The target is a Mor transcription activator family protein from Sphingobacteriaceae: MPVSKIKSNIEIINELKSTGALKSLVQCGLFPAKVVYHREIYFYVDAKVEAGEKKSHAVREAAIQFNIDERNIYRILKSFSSKFLYIYE

The starting binder is a nanobody: QVQLQESGGGLVQAGGSLRLSCAASGSISSIIYMGWYRQAPGKQRELVAHSTNFGPPNYADSVKGRFTISRDNAKNTVYLQMNSLKPEDTAVYYCNAIVINSGNTARNYWGQGTQVTVSS

Structure prediction before any mutation:
């Protein structure tokens, strides 16, 4: 019986991390190593916004902390927040 | 729920050393950021040192070369080794962490603070 669920990319990445599959996929070359790094940037900004900080301010702080420009951070946030139907067979 | 517990503060003579510890406990999947801030009386809280899981740690200019941040991920603990202490290092030191809990939600946490007093 097929199992389906709407999931964001961050939810998918978190599942791979929790099973150890994310590490394996990076080590074997199927995933770029930066996915692990970008996941932490996503959560850094998310936690600051959840604590009441303006998103633009949290992004500027993340740019300093992670030494990455703000435009790339916004792209990471958008990519990881995207949702799609995820179907298991 | 996540809790941060600082320890290791106290009174020390100028030129001395202290090691602060901050242990995170509770519903923790991973810790993606840990850092130390300090606040002297009548002043704003300021960054001292912080660490992510990637890249080198970042330090305030006033403590570079004297303070070292390190982590023990098995114990969910961050340390601040403070050497060559000066009276101007006197402050309440606060642990800060961003923690992903077992429900995959990231939250920002602060400890209660530990007093460091450096006498001349």
């Amino acid at each position: 019986m097929p199992v389906s669920k709407i999931k964001s990319n961050i939810e998918i990445i978190n599942e791979l991390k929790s099973t150890g599959a994310l590490k394996s996929l990076v080590q074997c070359g199927l995933f770029p190593a930066k996915v692990v790094y970008h996941r932490e940037i996503y959560f850094y900004v998310d936690a600051k916004v959840e604590a009441g900080e303006k998103k633009s301010h949290a992004v500027r702080e993340a740019a300093i902390q992670f030494n990455i420009d703000e435009r790339n951070i916004y792209r990471i946030l958008k990519s990881f927040s995207s949702k799609f139907l995820y179907i298991y067979e | 729920q996540v809790q941060l517990q600082e320890s290791g503060g106290g009174l020390v003579q100028a030129g001395g050393s202290l090691r602060l510890s901050c242990a995170a406990s509770g519903s923790i999947s991973s810790i993606i950021y840990m850092g130390w801030y300090r606040q002297a009386p009548g002043k704003q809280r300021e960054l001292v040192a912080h660490s992510t899981n990637f890249g080198p740690p970042n330090y305030a200019d006033s403590v570079k070369g004297r303070f070292t941040i390190s982590r023990d991920n098995a114990k969910n603990t961050v340390y601040l080794q403070m050497n060559s202490l000066k009276p101007e290092d006197t402050a309440v030191y606060y642990c800060n962490a961003i923690v992903i809990n077992s429900g995959n939600t990231a939250r920002n946490y602060w400890g209660q603070g530990t007093q460091v007093t450096v006498s001349s």

The site is a helical surface where the target's aromatic Y37, F43, Y44 and F66 lie among polar residues such as E40 and Q65. All three nanobody loops, CDR1 to CDR3, reach it. Numbering is sequential along each chain and follows no antibody scheme. The structures and outcomes below are computed predictions, plausible but untested by experiment. Each step is compared with the parent, the best design up to that point.

## Step 1: Two valines

Q: Binder I100, in CDR3, rests on target F43, while N108 grazes target A47, K48 and A51. What do I100V and N108V do?

A: The pair is computed to be favorable and is carried forward. V100 stays on F43, and V108 settles against A47 and A51. These alanines probably suit valine better than a polar amide, though either edit could contribute.

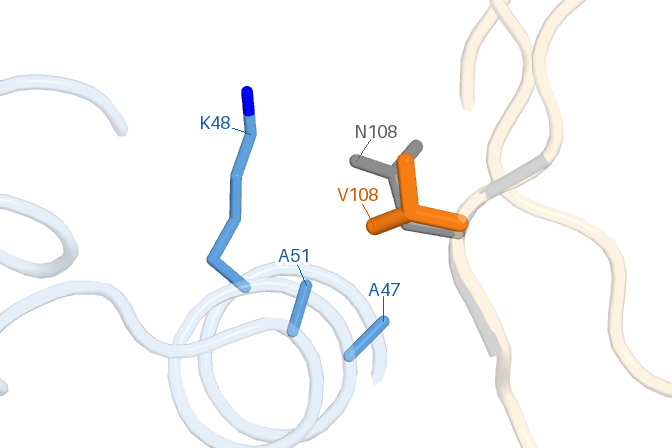
N108V beside target A47, K48 and A51, with the old side chain gray, the new one orange and target residues blue. Dashes in these pictures mark polar contacts in a single prediction; the description keeps to bonds found in a majority of the models.

## Step 2: Trading rings

Q: Binder I32, in CDR1, touches target E40, F43 and Y44, and F54, in CDR2, meets target Y37 and E40. How do I32W and F54L fare?

A: A much weaker binder is expected, so the parent stays. No reliable bound arrangement emerges. Tryptophan may be too bulky, or the ring at 54 may be missed.

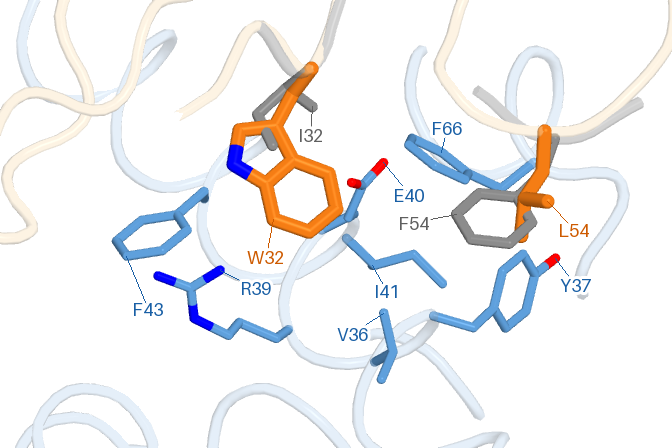
I32W and F54L laid onto the parent's pose, near target Y37, E40 and F43.

## Step 3: Hydrophobic residues in CDR3

Q: Binder N104 lies against target N14, and A106 against target F43. What follows from N104F and A106I?

A: They are computed to be strongly unfavorable and are dropped. The binder's placement becomes uncertain. Branched isoleucine may not fit where alanine does, but this step cannot separate the edits.

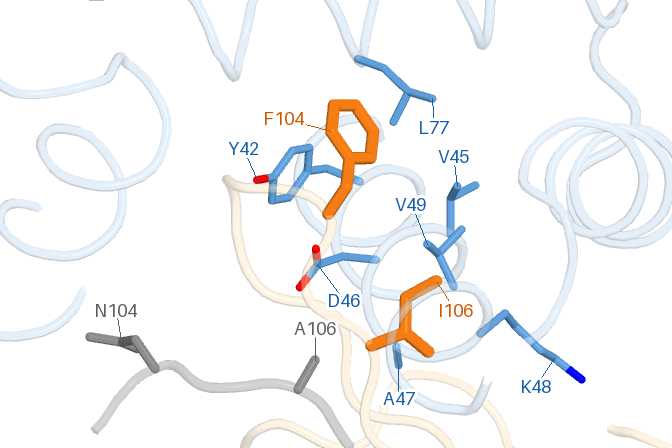
A106I and N104F laid onto the parent's pose, near target Y42, D46 and A47.

## Step 4: The CDR2 backbone

Q: Binder G55 has no lasting contact with the target. Does G55P matter?

A: Predicted binding is essentially unchanged, and the parent keeps glycine. Proline makes no steady contact either, and the loop seems to tolerate its rigidity.

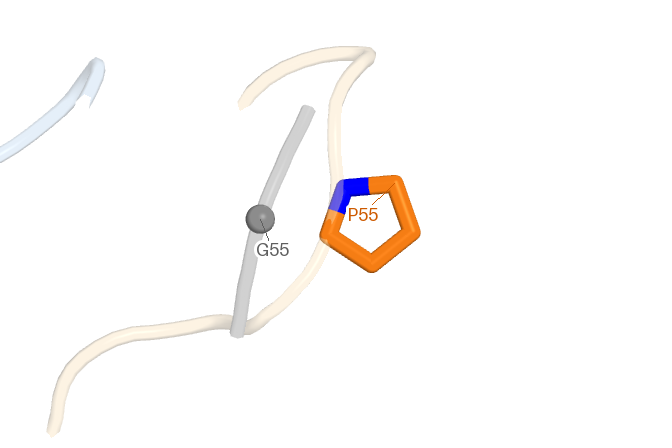
G55P, with no target residue near enough to draw.

## Step 5: Amide to acid

Q: Binder N53, in CDR2, hydrogen-bonds to target E40. What is the effect of N53D?

A: The variant is expected to be a weaker binder and is set aside. D53 still touches E40, but the hydrogen bond gives way to two neighboring negative charges. That cost probably outweighs new hydrogen bonds from binder S30 and N104 to target R39 and N14, respectively.

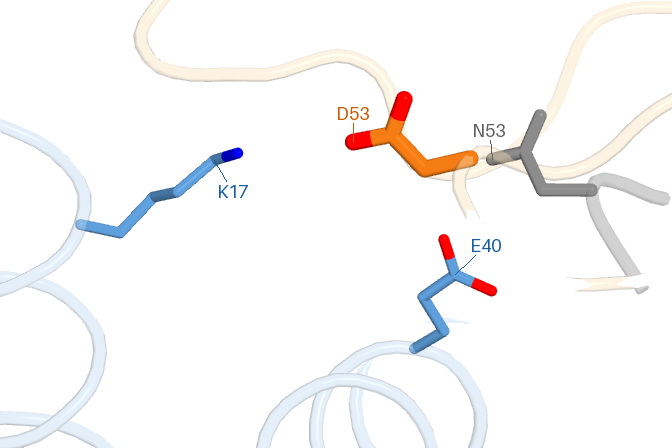
N53D with target K17 and E40.

## Step 6: A hydroxyl and a methyl

Q: Binder Y33, in CDR1, leans on target Y44, and V100 on target F43. What happens with Y33F and the reversal V100I?

A: The pair is computed to be about neutral and is not kept. F33 touches Y44 and also target Q65, while I100 stays on F43. Both positions appear to accept a close chemical relative.

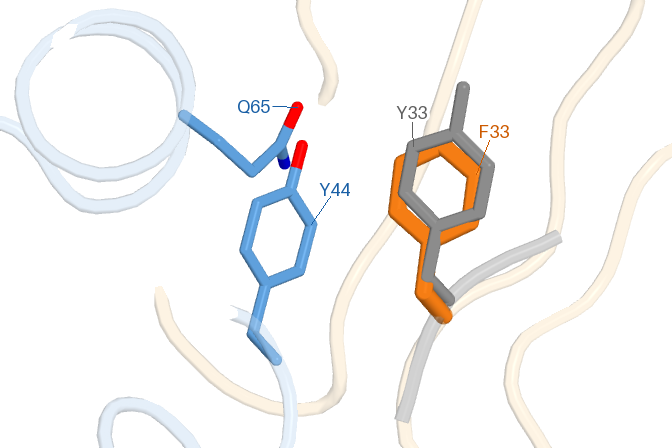
Y33F with target Y44 and Q65.

## Step 7: Phenylalanine in CDR1

Q: Binder I32 sits among target E40, F43 and Y44. What does I32F do alone?

A: It is expected to make a far weaker binder, so isoleucine stays. The variant has no dependable pose, suggesting that a broad, rigid ring fits this space poorly despite the aromatic neighbors.

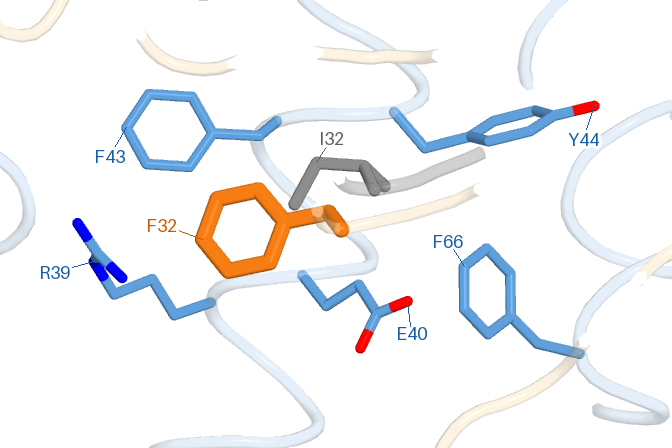
I32F among target E40, F43 and Y44.

## Step 8: The end of CDR3

Q: Binder R107 contacts target E50, and V108 covers target A47 and A51. How do R107Y and V108L compare?

A: The computed effect is unfavorable, and the parent stands. Y107 still meets E50 but offers no complementary charge, while L108 keeps A51 and loses A47. Either change could explain the decline.

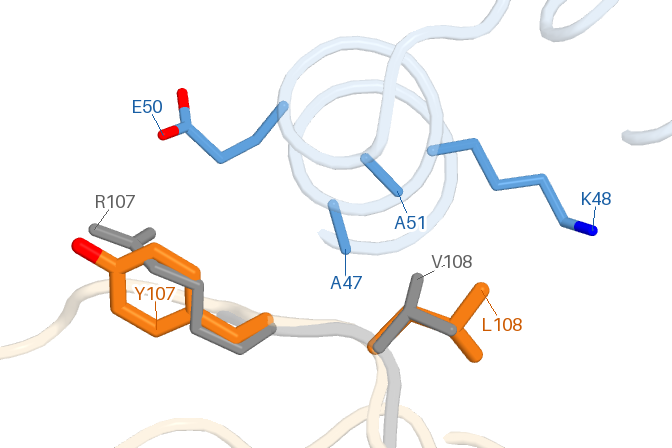
V108L and R107Y with target A47, K48, E50 and A51.

## Step 9: Leucine in CDR3

Q: The methyl group of binder A106 lies against target F43. What comes of A106L?

A: This edit is computed to be highly unfavorable and is discarded. The binder cannot be placed with confidence. The loop probably runs too close to the helix for a larger side chain, which would also explain step 3.

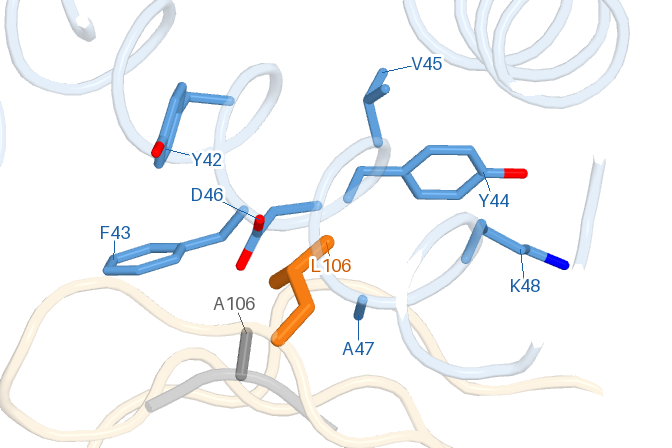
A106L laid onto the parent's pose, near target F43, D46 and A47.

## Step 10: Tyrosine in CDR1

Q: Binder I32 touches the acidic target E40 as well as F43 and Y44. What about I32Y, a ring bearing a hydroxyl?

A: A far weaker binder is predicted, and the parent is retained. No convincing complex results. All three aromatic replacements now behave alike, pointing to a limit on size or shape.

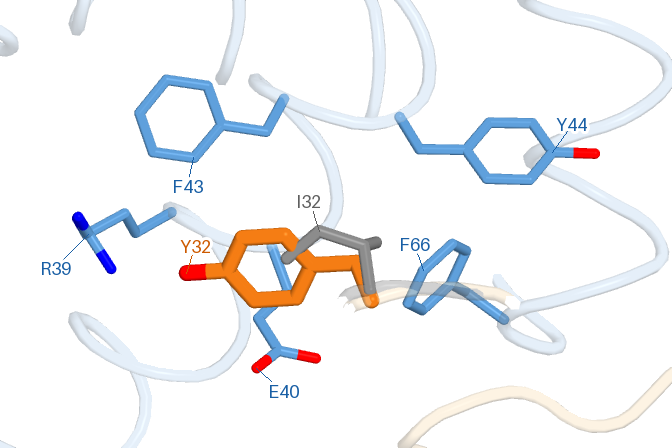
I32Y laid onto the parent's pose, near target E40, F43 and Y44.

## Step 11: Rings in two loops

Q: Binder T52, in CDR2, touches target Q65 and F66, and N104 touches target N14. What do T52Y and N104F bring?

A: The variant is expected to be a stronger binder and becomes the parent. Y52 hydrogen-bonds to Q65 but leaves F66, and binder H50 loses its contact with Q65. F104 spreads over target N14 and S18. The new bond, the broader packing or both may help. Since F104 is accepted here, A106I is the likelier cause of the loss in step 3.

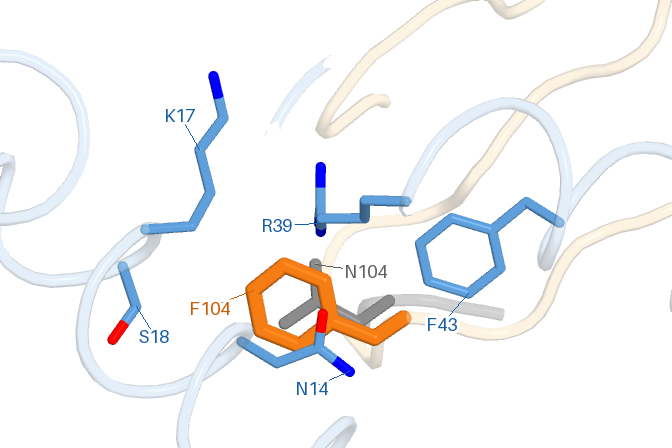
N104F near target N14, K17 and S18.

## Step 12: Phenylalanine and glycine

Q: Binder I32 nestles against target E40, F43 and Y44, while Y52 hydrogen-bonds to target Q65. How does I32F fare alongside Y52G?

A: The combination is computed to be very unfavorable, and neither edit is kept. Its pose is unresolved. I32F alone does similar harm, so the cost of removing the tyrosine is unknown.

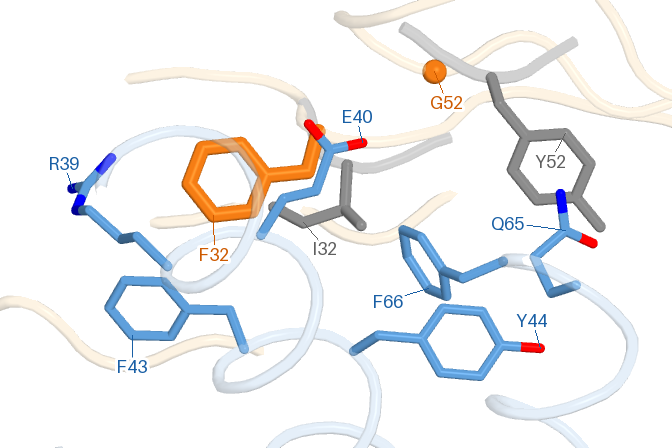
I32F and Y52G with target E40, F43, Y44 and Q65.

## Step 13: A charge in CDR1

Q: Binder S29 only brushes target K17. What does S29D change?

A: A stronger binder is expected, and D29 joins the parent. It forms salt bridges with target K17 and R39, and also has packing and a backbone hydrogen bond with K17. Aspartate likely helps because its partners here are positive, whereas at 53 it faces another acid.

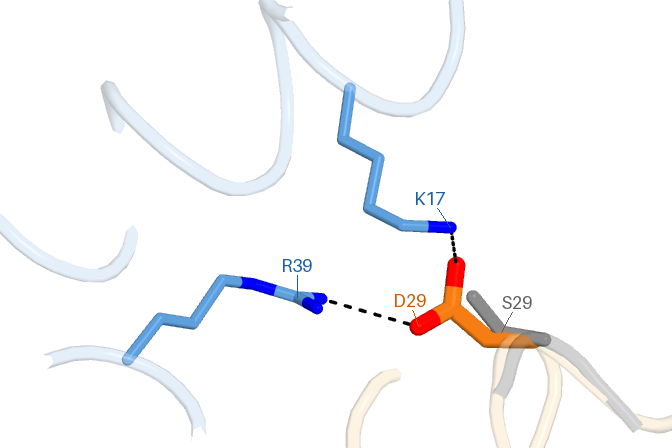
S29D with target K17 and R39.

## Step 14: Tryptophan and isoleucine

Q: Binder Y52 bonds to target Q65, while V99, in CDR3, has no regular target partner. What results from Y52W and V99I?

A: Together they are computed to be favorable, and both are kept. W52 retains a hydrogen bond to Q65 and also reaches target Y44 and F66. I99 makes no steady contact, so the larger ring is the likelier cause, although it is not tested alone.

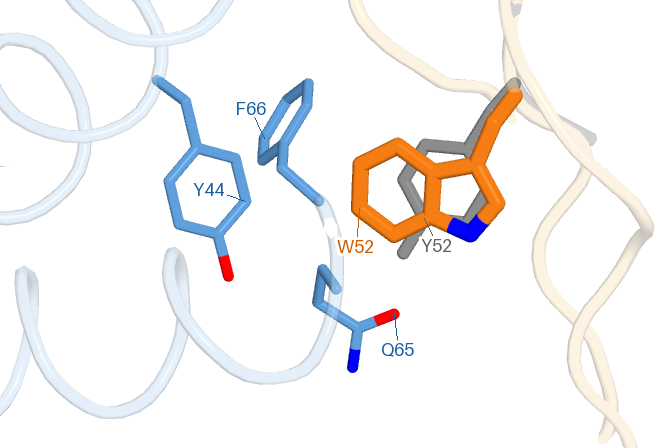
Y52W with target Y44, Q65 and F66.

## Step 15: Asparagine and proline

Q: Binder D29 pairs with target K17 and R39, and A106 now rests on target F43 and A47. Where do D29N and A106P lead?

A: They are expected to give a much weaker binder and are dropped. No trustworthy pose is found. Neutral asparagine cannot form salt bridges, and proline may distort CDR3, so either could be responsible.

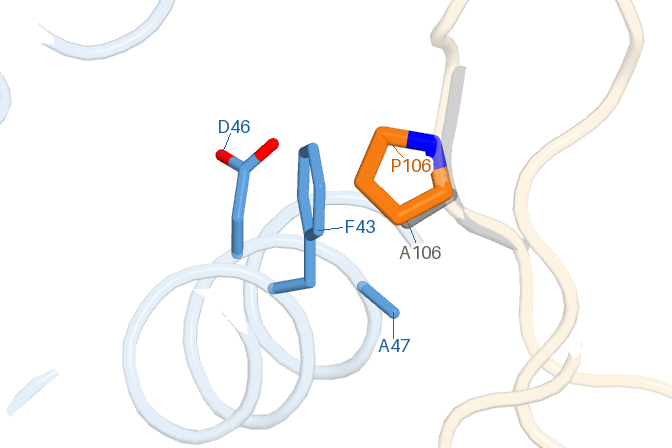
A106P with target F43, D46 and A47.

## Step 16: Exchanging polarity

Q: Binder S30, in CDR1, skims target R39, and V108 sits on target A47 and A51. What do S30L and V108T do?

A: The pair is computed to be unfavorable, leaving the parent in place. L30 reaches target E40, but binder I32 loses its packing there, as does D29 on target K17. T108 hardly meets the alanines. A hydroxyl on this nonpolar patch, a shifted CDR1 or both may be the cause.

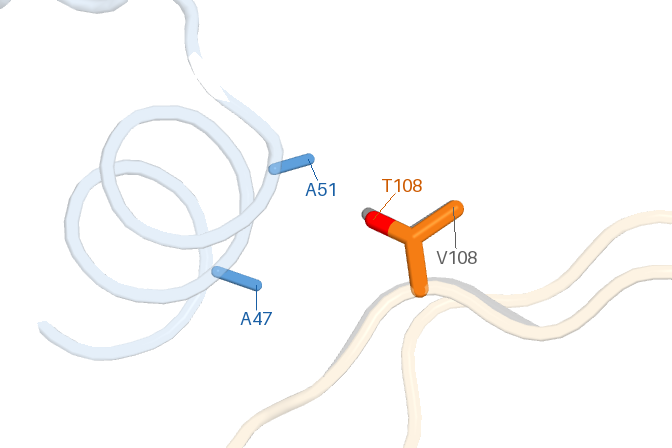
V108T with target A47 and A51.

## Step 17: Leucine and threonine

Q: Binder S30 lightly touches target R39, and R107 lies against target E50. What happens when S30L accompanies R107T?

A: The result is expected to be a far weaker binder and is not adopted. Its position on the target is uncertain. Losing the positive charge near E50 would fit step 8 too, but neither step isolates that change.

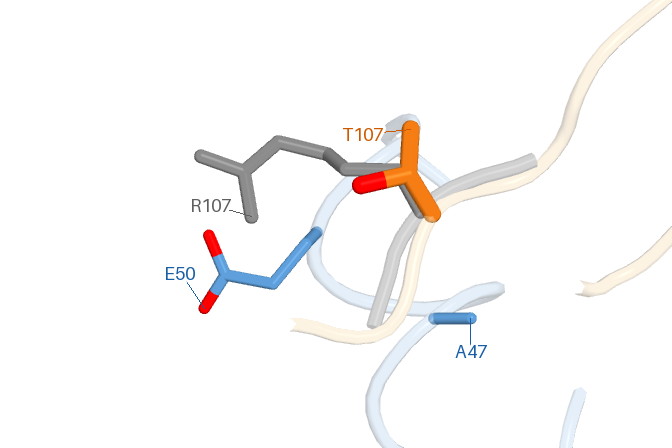
R107T with target A47 and E50.

## The resulting design

The best design comes from step 14 and carries S29D, T52W, V99I, I100V, N104F and N108V. It is expected to be a much stronger binder than the start, with a confidently predicted interface.

Its sequence is: QVQLQESGGGLVQAGGSLRLSCAASGSIDSIIYMGWYRQAPGKQRELVAHSWNFGPPNYADSVKGRFTISRDNAKNTVYLQMNSLKPEDTAVYYCNAIIVNSGFTARVYWGQGTQVTVSS

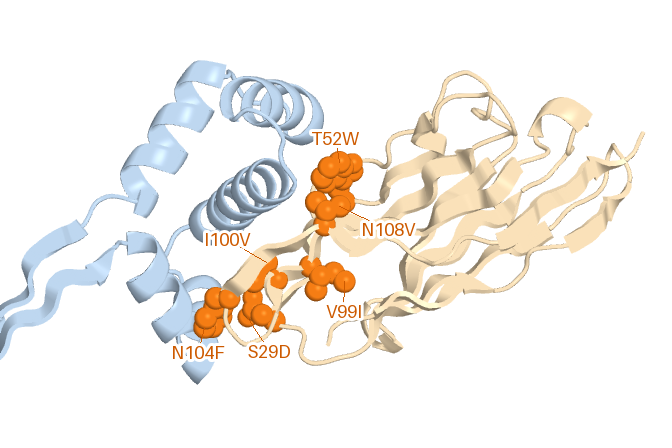
The final complex, with the target pale blue, the binder pale orange and side chains that differ from the start as orange spheres.

## What this target wants

The predictions favor a binder with an acid at 29 facing target K17 and R39, and a large, hydrogen-bonding aromatic at 52 against target Y44, Q65 and F66. They favor compact nonpolar residues close to the helix: binder I32 on target E40, F43 and Y44, A106 on F43 and A47, and probably V108 on A47 and A51. At binder position 53, a neutral amide suits target E40.

Binder Y33, F54, I98, V100 and F104 supply further packing, and R107 places a positive charge by target E50, though their individual worth is less certain. The predictions argue against aromatic rings at 32, bulk at 106 and an acid at 53.